# Substitutions in a nanobody against a C78 peptidase

The starting design was a 124-residue nanobody (VHH) set against a eukaryotic peptidase of family C78, possibly one domain of a larger protein. All structures and effects on binding described here were computed, and none was measured at the bench.

Target: MQNGIDDAGALTYLNFAGWGCAYRSLQSIWSWFILNGFTDKPVPTHLDIQKCLVEIKDKEEKFIGSRQWIGSTEIGFVLDHMLGIESRYIVTNSGGEVAERARELLQHFQTVGSPVMIGGAQLAHTILGVDFDENSGECKFLVLDPHYTGSEDLKTVLSKGWCGWKPASFWHTEHFYNIVLPQTPTNVL

Starting nanobody: QVQLVESGGSLVQPGGSLRLSCAASGRTLDEFAMGWFRQAPGKEREFVAAIRWSDGSTNYADSAKGRFTLSRDNTKNTVYLQMNSLKPDDTAVYYCAALVKSVGYVKASYAVYWGQGTQVTVSS

Predicted complex (target, then binder):
């Protein structure tokens, strides 16, 4: 999929992506679990995600069918309830604190390897990797384009421009960020 | 980092009342629910009650409904658990927790920070 302009103009995609980015992030994370053999359950629709959150009493019934946002915590709840996948969470007060926690994210990608969702500043992003320089403390984050809908490998995603490396300054200093780090099951056969 | 300090645990007689406090420091609580779990010897830590900091909405375990009341003081960053009609089965270490921001689906694994606990003993 590419970021295109239709007859209604480019803002049509941006408007829907603006409220749906976290749902897409969950769907991308779920796809990763399928591709890596942890589940064969199909990727949930937006409606399936909303129904899950109501079933577990995180949201009221009117949430189903709405355009209301979800955050990183809701992603963790859905993965737990529907797949039995537990998550770690990092809660930050600012974009600077996100950069300070980059070493934890690096360890996650080196051990578990699942995609991570970060929510804040009215946006949701999927992080696929962290490049951390142990000598300088500089870090960069590999961020997936919110319009990406494929399940291709990382090399193909990079070559097609669906993700890019972002500096630590990408995260806004005046905004809270919540990060969900989905874990692989420890008792996998 | 959030630091959580519980207080108010003691020995009480069955039918008695007790008020637990948990003072939080280190950052704003707007991104958390604050809650109480308890752990009796030989048992798993179980949910008691939680309050979402941003809007004050509450959730209670069935064992707590009607007997326990959770409240907060935003100016002191403190959550309170008022426990009435105490039973011997309420004997446990009570832990304060800062949880990811939901009160409707609450598990110990959603806690980001824990206090060190305060002992409540209900015995004649």
């Amino acid at each position: 999929m590419q970021n295109g302009i239709d007859d209604a103009g480019a803002l049509t995609y941006l408007n829907f992506a603006g409220w749906g980015c976290a749902y897409r992030s969950l769907q991308s994370i779920w796809s990763w679990f399928i591709l890596n053999g942890f589940t064969d359950k199909p990727v949930p629709t937006h409606l399936d995600i909303q129904k899950c959150l109501v079933e577990i009493k995180d949201k009221e019934e009117k949430f189903i069918g709405s355009r209301q946002w979800i955050g990183s915590t809701e992603i963790g709840f859905v993965l737990d309830h529907m797949l039995g996948i537990e998550s770690r969470y990092i809660v930050t007060n600012s974009g600077g604190e996100v950069a300070e926690r980059a070493r934890e994210l690096l360890q996650h990608f080196q051990t578990v390897g699942s995609p991570v969702m970060i929510g804040g500043a009215q946006l949701a992003h999927t992080i696929l990797g962290v490049d951390f320089d142990e000598n300088s403390g500089e870090c960069k984050f590999l961020v997936l384009d919110p319009h990406y809908t494929g399940s291709e490998d990382l090399k193909t995603v990079l070559s097609k421009g669906w993700c890019g490396w972002k500096p630590a300054s990408f995260w806004h200093t005046e905004h809270f960020y919540n990060i969900v780090l989905p874990q692989t099951p420890t008792n996998v056969l | 980092q959030v630091q959580l300090v519980e207080s108010g645990g003691s020995l009480v007689q069955p039918g008695g009342s007790l008020r637990l406090s948990c003072a939080a420091s280190g950052r704003t609580l707007d991104e958390f629910a604050m809650g109480w779990f308890r752990q009796a010897p030989g048992k798993e830590r179980e949910f008691v009650a939680a309050i979402r900091w941003s809007d004050g909405s509450t959730n209670y375990a069935d064992s707590a409904k009607g007997r326990f009341t959770l409240s907060r003081d935003n100016t002191k960053n403190t959550v309170y658990l008022q426990m009435n009609s105490l039973k011997p089965d309420d004997t446990a270490v009570y832990y304060c927790a800062a949880l990811v921001k939901s009160v409707g689906y609450v598990k110990a694994s959603y806690a980001v920070y824990w206090g060190q606990g305060t002992q409540v003993t209900v015995s004649s």

Residues are numbered sequentially along each chain, without an antibody numbering scheme. In the nanobody's CDR3, V100, S102, Y105 and Y110 surrounded F77 on a target helix, while K107 and Y110 engaged target D80. In CDR1, R27 and F32 lay against the target strand bearing V91, and E31 touched target F176.

Substitutions were made only in the nanobody. Each mutant was built from and compared with the reference, the best design up to that point.

## 1. Y110->F

With Y110->F in CDR3, predicted binding was greatly improved, and this mutant became the reference. The tyrosine had packed against target F77 and Y89 and hydrogen-bonded to D80. Phenylalanine gave up that bond and rested on F77 and D80, while nanobody Y105 and K107 also settled against D80. Removing the hydroxyl may have let the loop fit more closely around the helix.

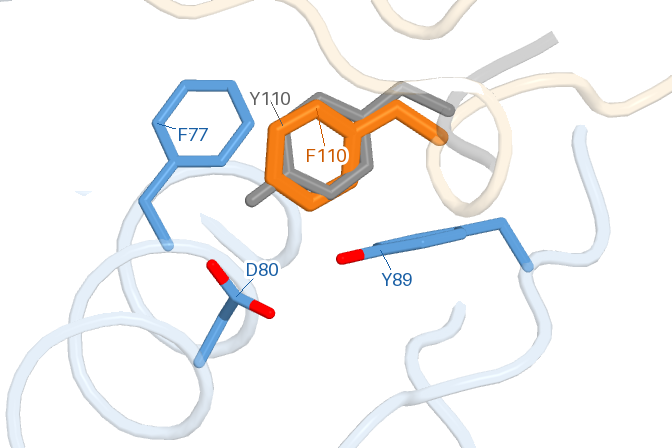
Y110->F beside target F77, D80 and Y89, with the old side chain gray, the new one orange and target residues blue. Throughout, dashed lines are the polar contacts of just the one model drawn; the text counts only contacts that most of the models share.

## 2. F32->S and Y105->S

Together, F32->S in CDR1 and Y105->S in CDR3 were expected to reduce affinity sharply. F32 had covered target V91, and Y105 had lain across target I56 and F77 with a hydrogen bond to D80. Neither serine held a steady contact, and the nanobody shifted. Losing two aromatic surfaces probably weakened its hold, though their shares could not be separated.

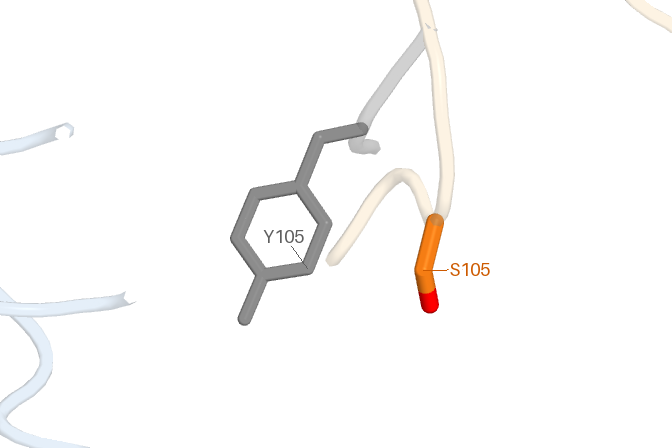
Y105->S, with the old binder overlaid on the new pose and no target residue near enough to draw.

## 3. K107->I

The CDR3 mutant K107->I was far inferior by the score. Lysine had formed a salt bridge with target D80, which an uncharged, branched isoleucine cannot do. The complex could no longer be placed reliably, suggesting that this charge pair helped to position the loop.

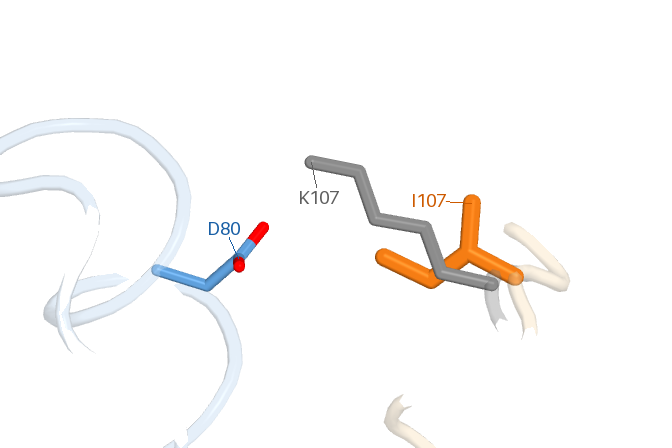
K107->I near target D80, with the mutant overlaid on the earlier pose.

## 4. S102->E

Predicted binding was reduced by S102->E in CDR3. Serine had hydrogen-bonded to target D58 and touched F77, whereas glutamate kept no steady contact, plausibly because D58 repelled it. New salt bridges from nanobody K101 and K107 to target E74 and E86, respectively, did not compensate.

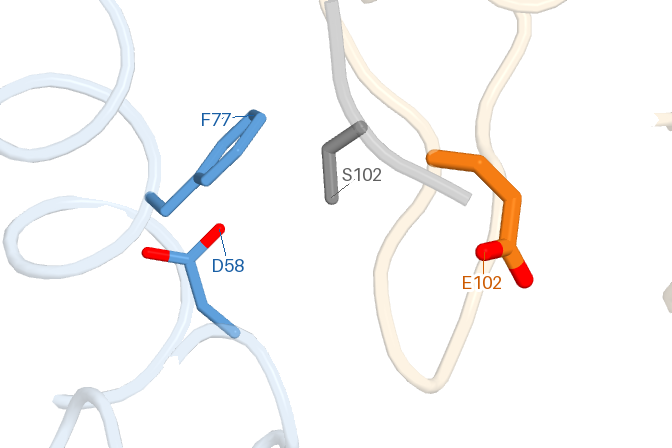
S102->E beside target D58 and F77.

## 5. T28->N and F110->G

Combining T28->N in CDR1 with F110->G in CDR3 greatly reduced predicted binding. Position 28 made no lasting contact with either side chain. Glycine at 110 abandoned target F77 and D80 and only grazed Y89, so the missing ring was the likelier cause.

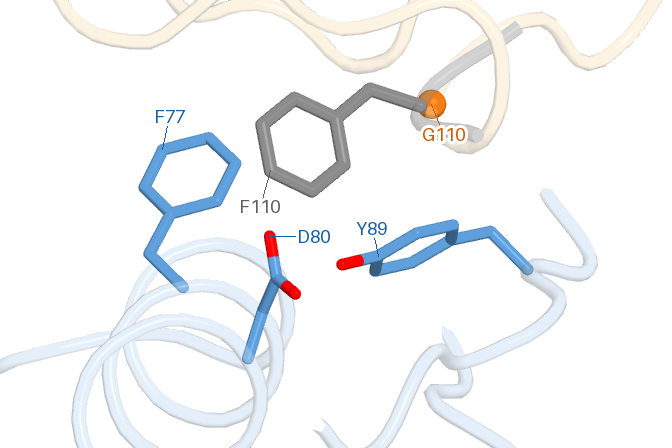
F110->G beside target F77, D80 and Y89.

## 6. V100->P and F110->Y

The CDR3 pair V100->P and F110->Y proved far inferior by the score. Proline kept valine's contacts with target T73 and Y89 but lost F77. Tyrosine regained its hydrogen bond to target D80, yet had already been the poorer residue in mutant 1, so the loss could not be assigned to proline alone.

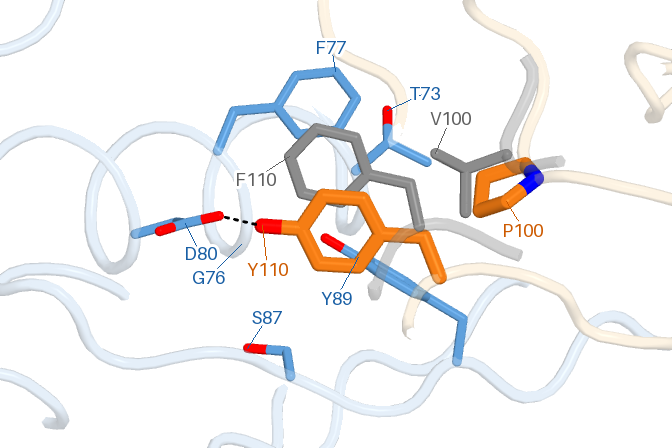
V100->P and F110->Y among target T73, G76, F77, D80, S87 and Y89.

## 7. V100->L and S102->Q

A large reduction in affinity was expected from V100->L with S102->Q, both in CDR3. Leucine touched target T73 and V91 but left F77 and Y89, while glutamine preserved the hydrogen bond to target D58. Nanobody R27, E31 and F32 all lost contacts, hinting that the longer side chains had nudged CDR1 out of place.

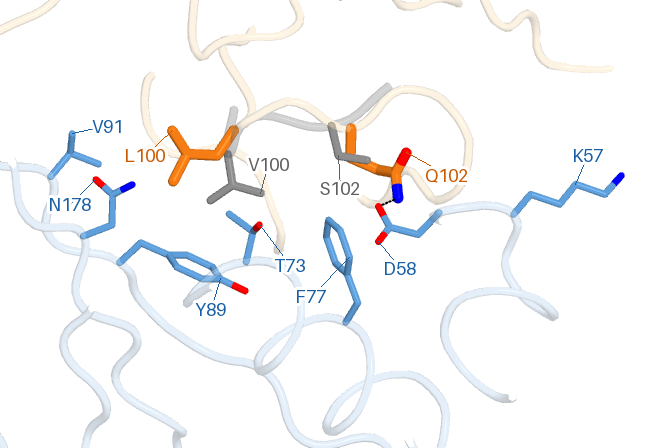
V100->L and S102->Q among target K57, D58, T73, F77, Y89, V91 and N178.

## 8. Y105->W and S109->G

Predicted binding was much reduced when CDR3 carried Y105->W and S109->G. Y105 had contacted target I56, F77 and D80, and S109 had touched target E86. The mutant had no dependable pose, so neither crowding by tryptophan nor added flexibility from glycine could be established as the cause.

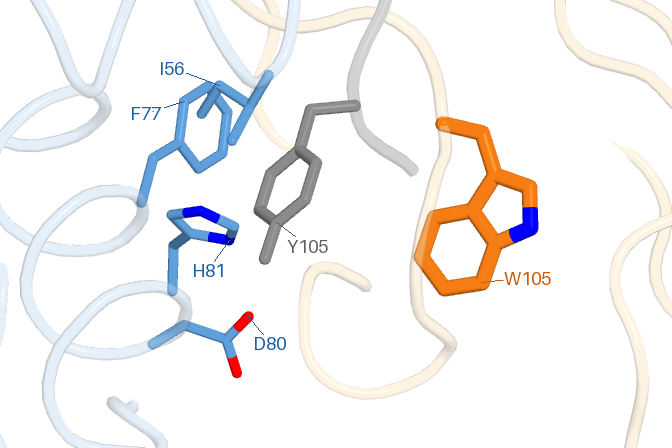
Y105->W near target I56, F77, D80 and H81, with the mutant overlaid on the earlier pose.

## 9. E31->F and S102->N

E31->F in CDR1 and S102->N in CDR3 gave a mutant far inferior by the score. Asparagine retained serine's contacts with target D58 and F77. Glutamate had packed against target F176 and hydrogen-bonded to N178, but phenylalanine merely brushed V91, making position 31 the more probable source of the loss.

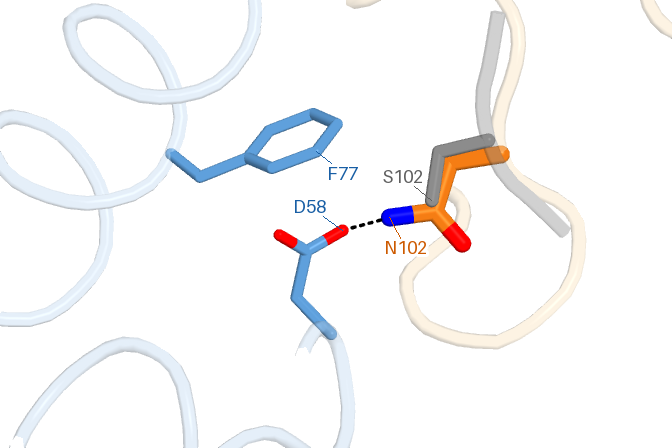
S102->N beside target D58 and F77.

## 10. E31->D and F110->K

Pairing E31->D in CDR1 with F110->K in CDR3 was expected to reduce affinity severely. The first shortened the side chain that had reached target F176 and N178, and the second replaced the ring on target F77 with a flexible, charged chain. Either could have mattered, and the pose was too uncertain to tell.

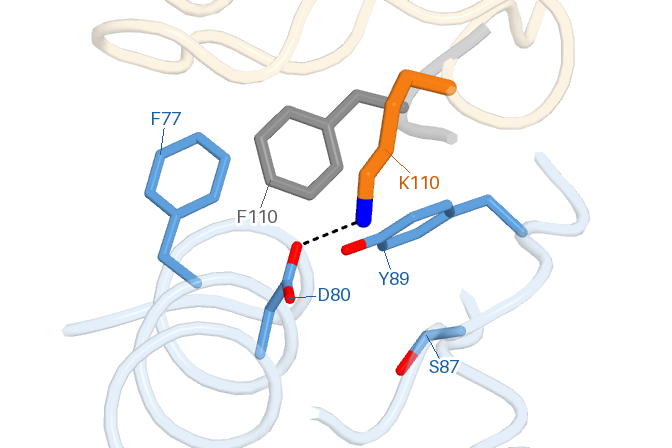
F110->K near target F77, D80, S87 and Y89.

## 11. Y105->L

On its own, Y105->L in CDR3 greatly reduced predicted binding. Leucine scarcely reached target I56 and lost tyrosine's contacts with F77 and D80. Nanobody F110 also left D80. Hydrophobicity alone seemed insufficient here, since tyrosine supplied both a broad ring and a hydrogen-bonding tip.

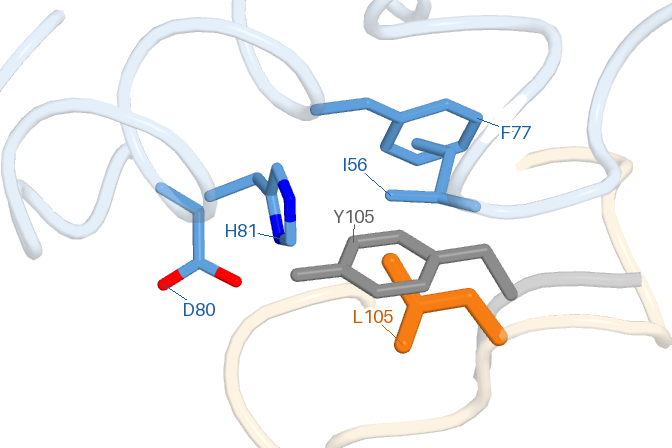
Y105->L beside target I56, F77, D80 and H81.

## 12. E31->D

The single CDR1 substitution E31->D was far inferior by the score. Aspartate lost the hydrogen bond to target N178 and only skimmed V91, N93 and F176. Nanobody S102 also lost its bond to target D58. The charge was the same, so glutamate's extra methylene probably provided necessary reach.

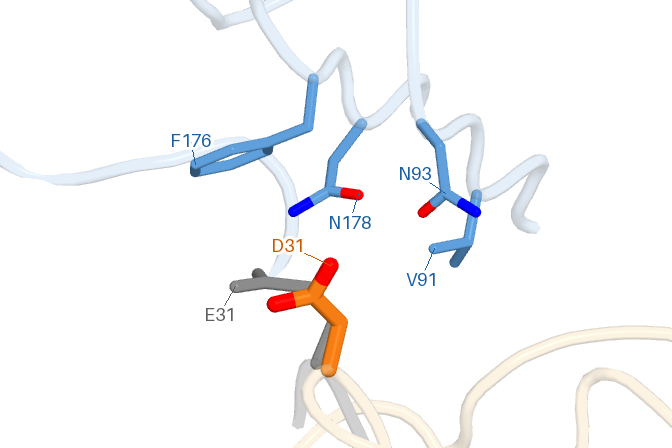
E31->D beside target V91, N93, F176 and N178.

## 13. R27->V and S109->G

R27->V in CDR1 with S109->G in CDR3 was expected to enhance affinity, and both were carried into a new reference. Valine surrendered arginine's salt bridge to target E97 and hydrogen bond to the V91 backbone. Glycine left target E86 and lightly touched S87 and Y89, while nanobody F110 gained packing against Y89. Glycine may have let that ring settle, but neither substitution was tested alone.

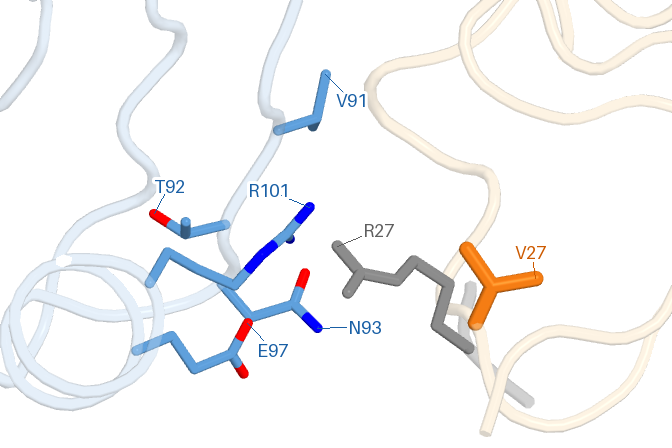
R27->V near target V91, T92, N93, E97 and R101.

## 14. F32->Y and Y105->F

Predicted binding was greatly reduced by F32->Y in CDR1 with Y105->F in CDR3. One added a hydroxyl to the ring on target V91, and the other removed the hydroxyl that had bonded to target D80. No reliable pose emerged, leaving open which change mattered.

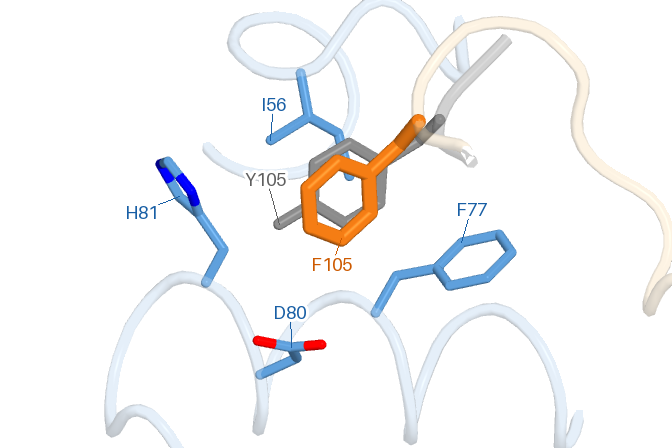
Y105->F near target I56, F77, D80 and H81.

## 15. V27->N

V27->N in CDR1 left predicted binding essentially unchanged, and the reference was kept. Asparagine formed a hydrogen bond to target N93 where valine had made no steady contact. That bond may have been worth little more than the bonds to water it replaced.

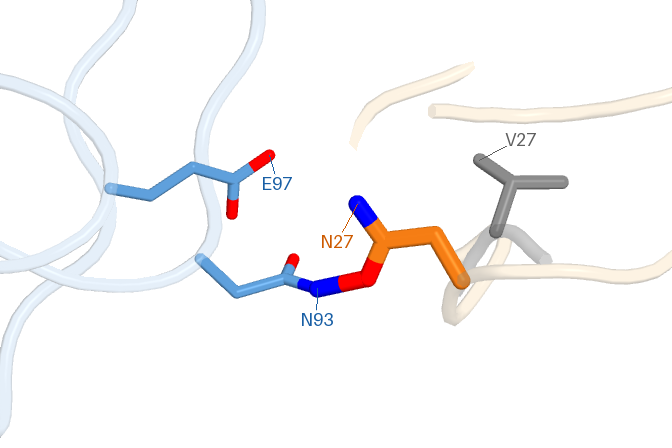
V27->N beside target N93 and E97.

## 16. Y105->K and F110->Y

With Y105->K and F110->Y in CDR3, expected affinity was much reduced. Lysine held none of the former contacts with target I56, F77 and D80. Tyrosine at 110 bonded to D80 but lost target Y89, and the pose moved. Both positions had already responded poorly to changes, so both may have contributed.

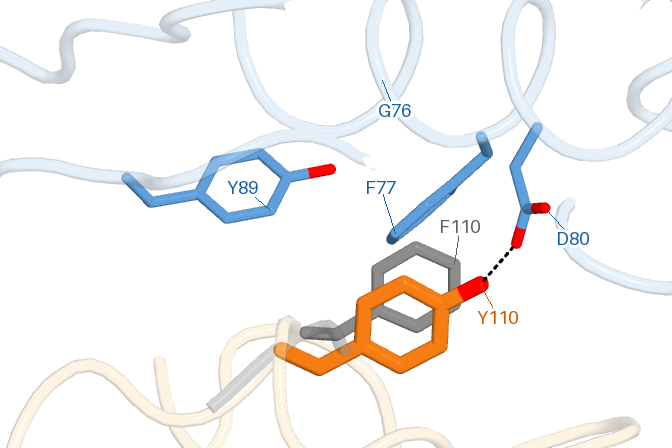
F110->Y beside target G76, F77, D80 and Y89.

## 17. V27->N and G104->N

The mutant bearing V27->N in CDR1 and G104->N in CDR3 was superior by the score and became the reference. N27 again bonded to target N93. Glycine at 104 had only grazed target I56 and K57, whereas asparagine hydrogen-bonded to the K57 backbone. Since V27->N alone had been neutral, the gain probably came from position 104.

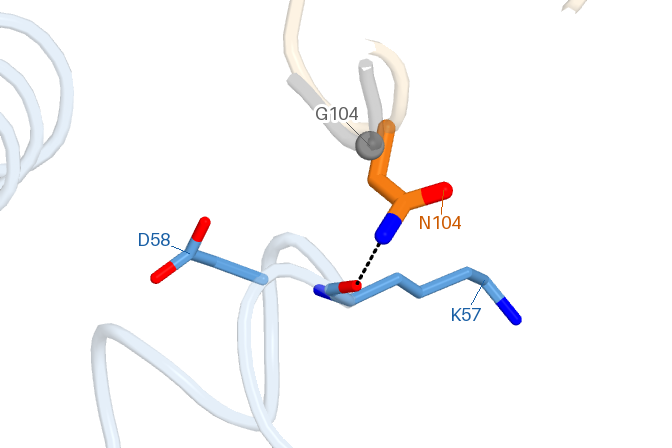
G104->N beside target K57 and D58.

## 18. N104->T

Predicted binding was about the same after N104->T in CDR3, so asparagine was retained. Threonine kept the hydrogen bond to the backbone of target K57, suggesting that either small polar side chain could serve.

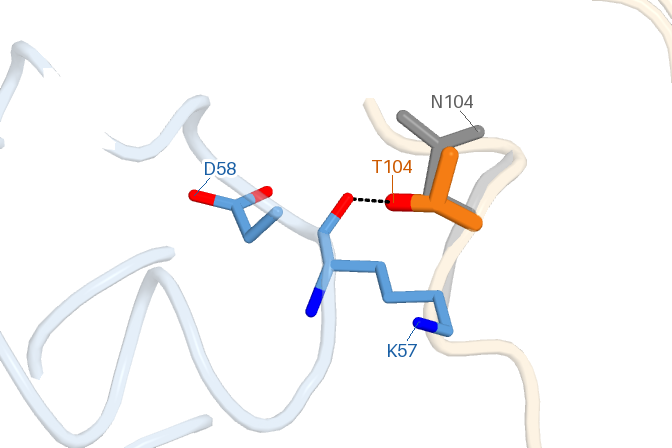
N104->T beside target K57 and D58.

## What the predictions favor

Mutant 17 was the best design overall. It differed from the start by R27->N, G104->N, S109->G and Y110->F, and its predicted binding was greatly improved, with a confidently modelled interface.

Final nanobody: QVQLVESGGSLVQPGGSLRLSCAASGNTLDEFAMGWFRQAPGKEREFVAAIRWSDGSTNYADSAKGRFTLSRDNTKNTVYLQMNSLKPDDTAVYYCAALVKSVNYVKAGFAVYWGQGTQVTVSS

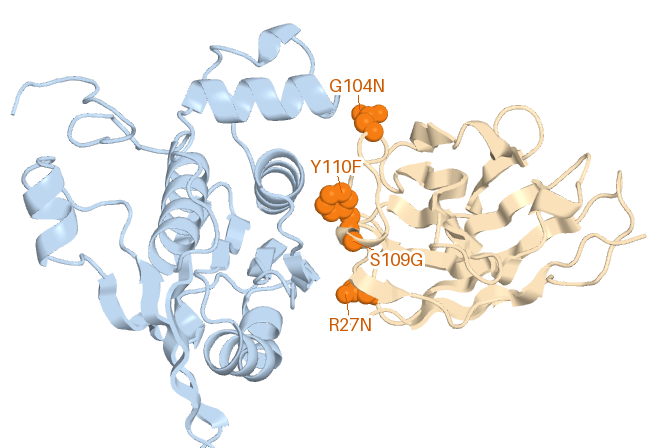
The final complex, with the target pale blue, the nanobody pale orange and side chains that differ from the start as orange spheres.

The predictions favored a CDR3 gathered around target F77 and D80. On the nanobody, this meant a compact valine at 100, tyrosine at 105 for packing and hydrogen bonding, lysine at 107 for the salt bridge, and phenylalanine at 110 reaching target Y89. Glycine at 109 accompanied one gain. Facing the target's K57 and D58 loop, the preferred residues were serine at 102 and asparagine or threonine at 104.

In CDR1, the predictions favored a full-length glutamate at 31 against target F176 and N178. Phenylalanine at 32 stayed on target V91, although it was never varied alone, and position 27 accepted valine or asparagine.

The changes to avoid were an acid facing target D58, an aliphatic residue at nanobody position 105 or 107, a shortened acid at 31, and a hydroxyl on the ring at 110. An added hydrogen bond or salt bridge did not by itself ensure better predicted binding, and the packing around target F77 was the feature most worth preserving.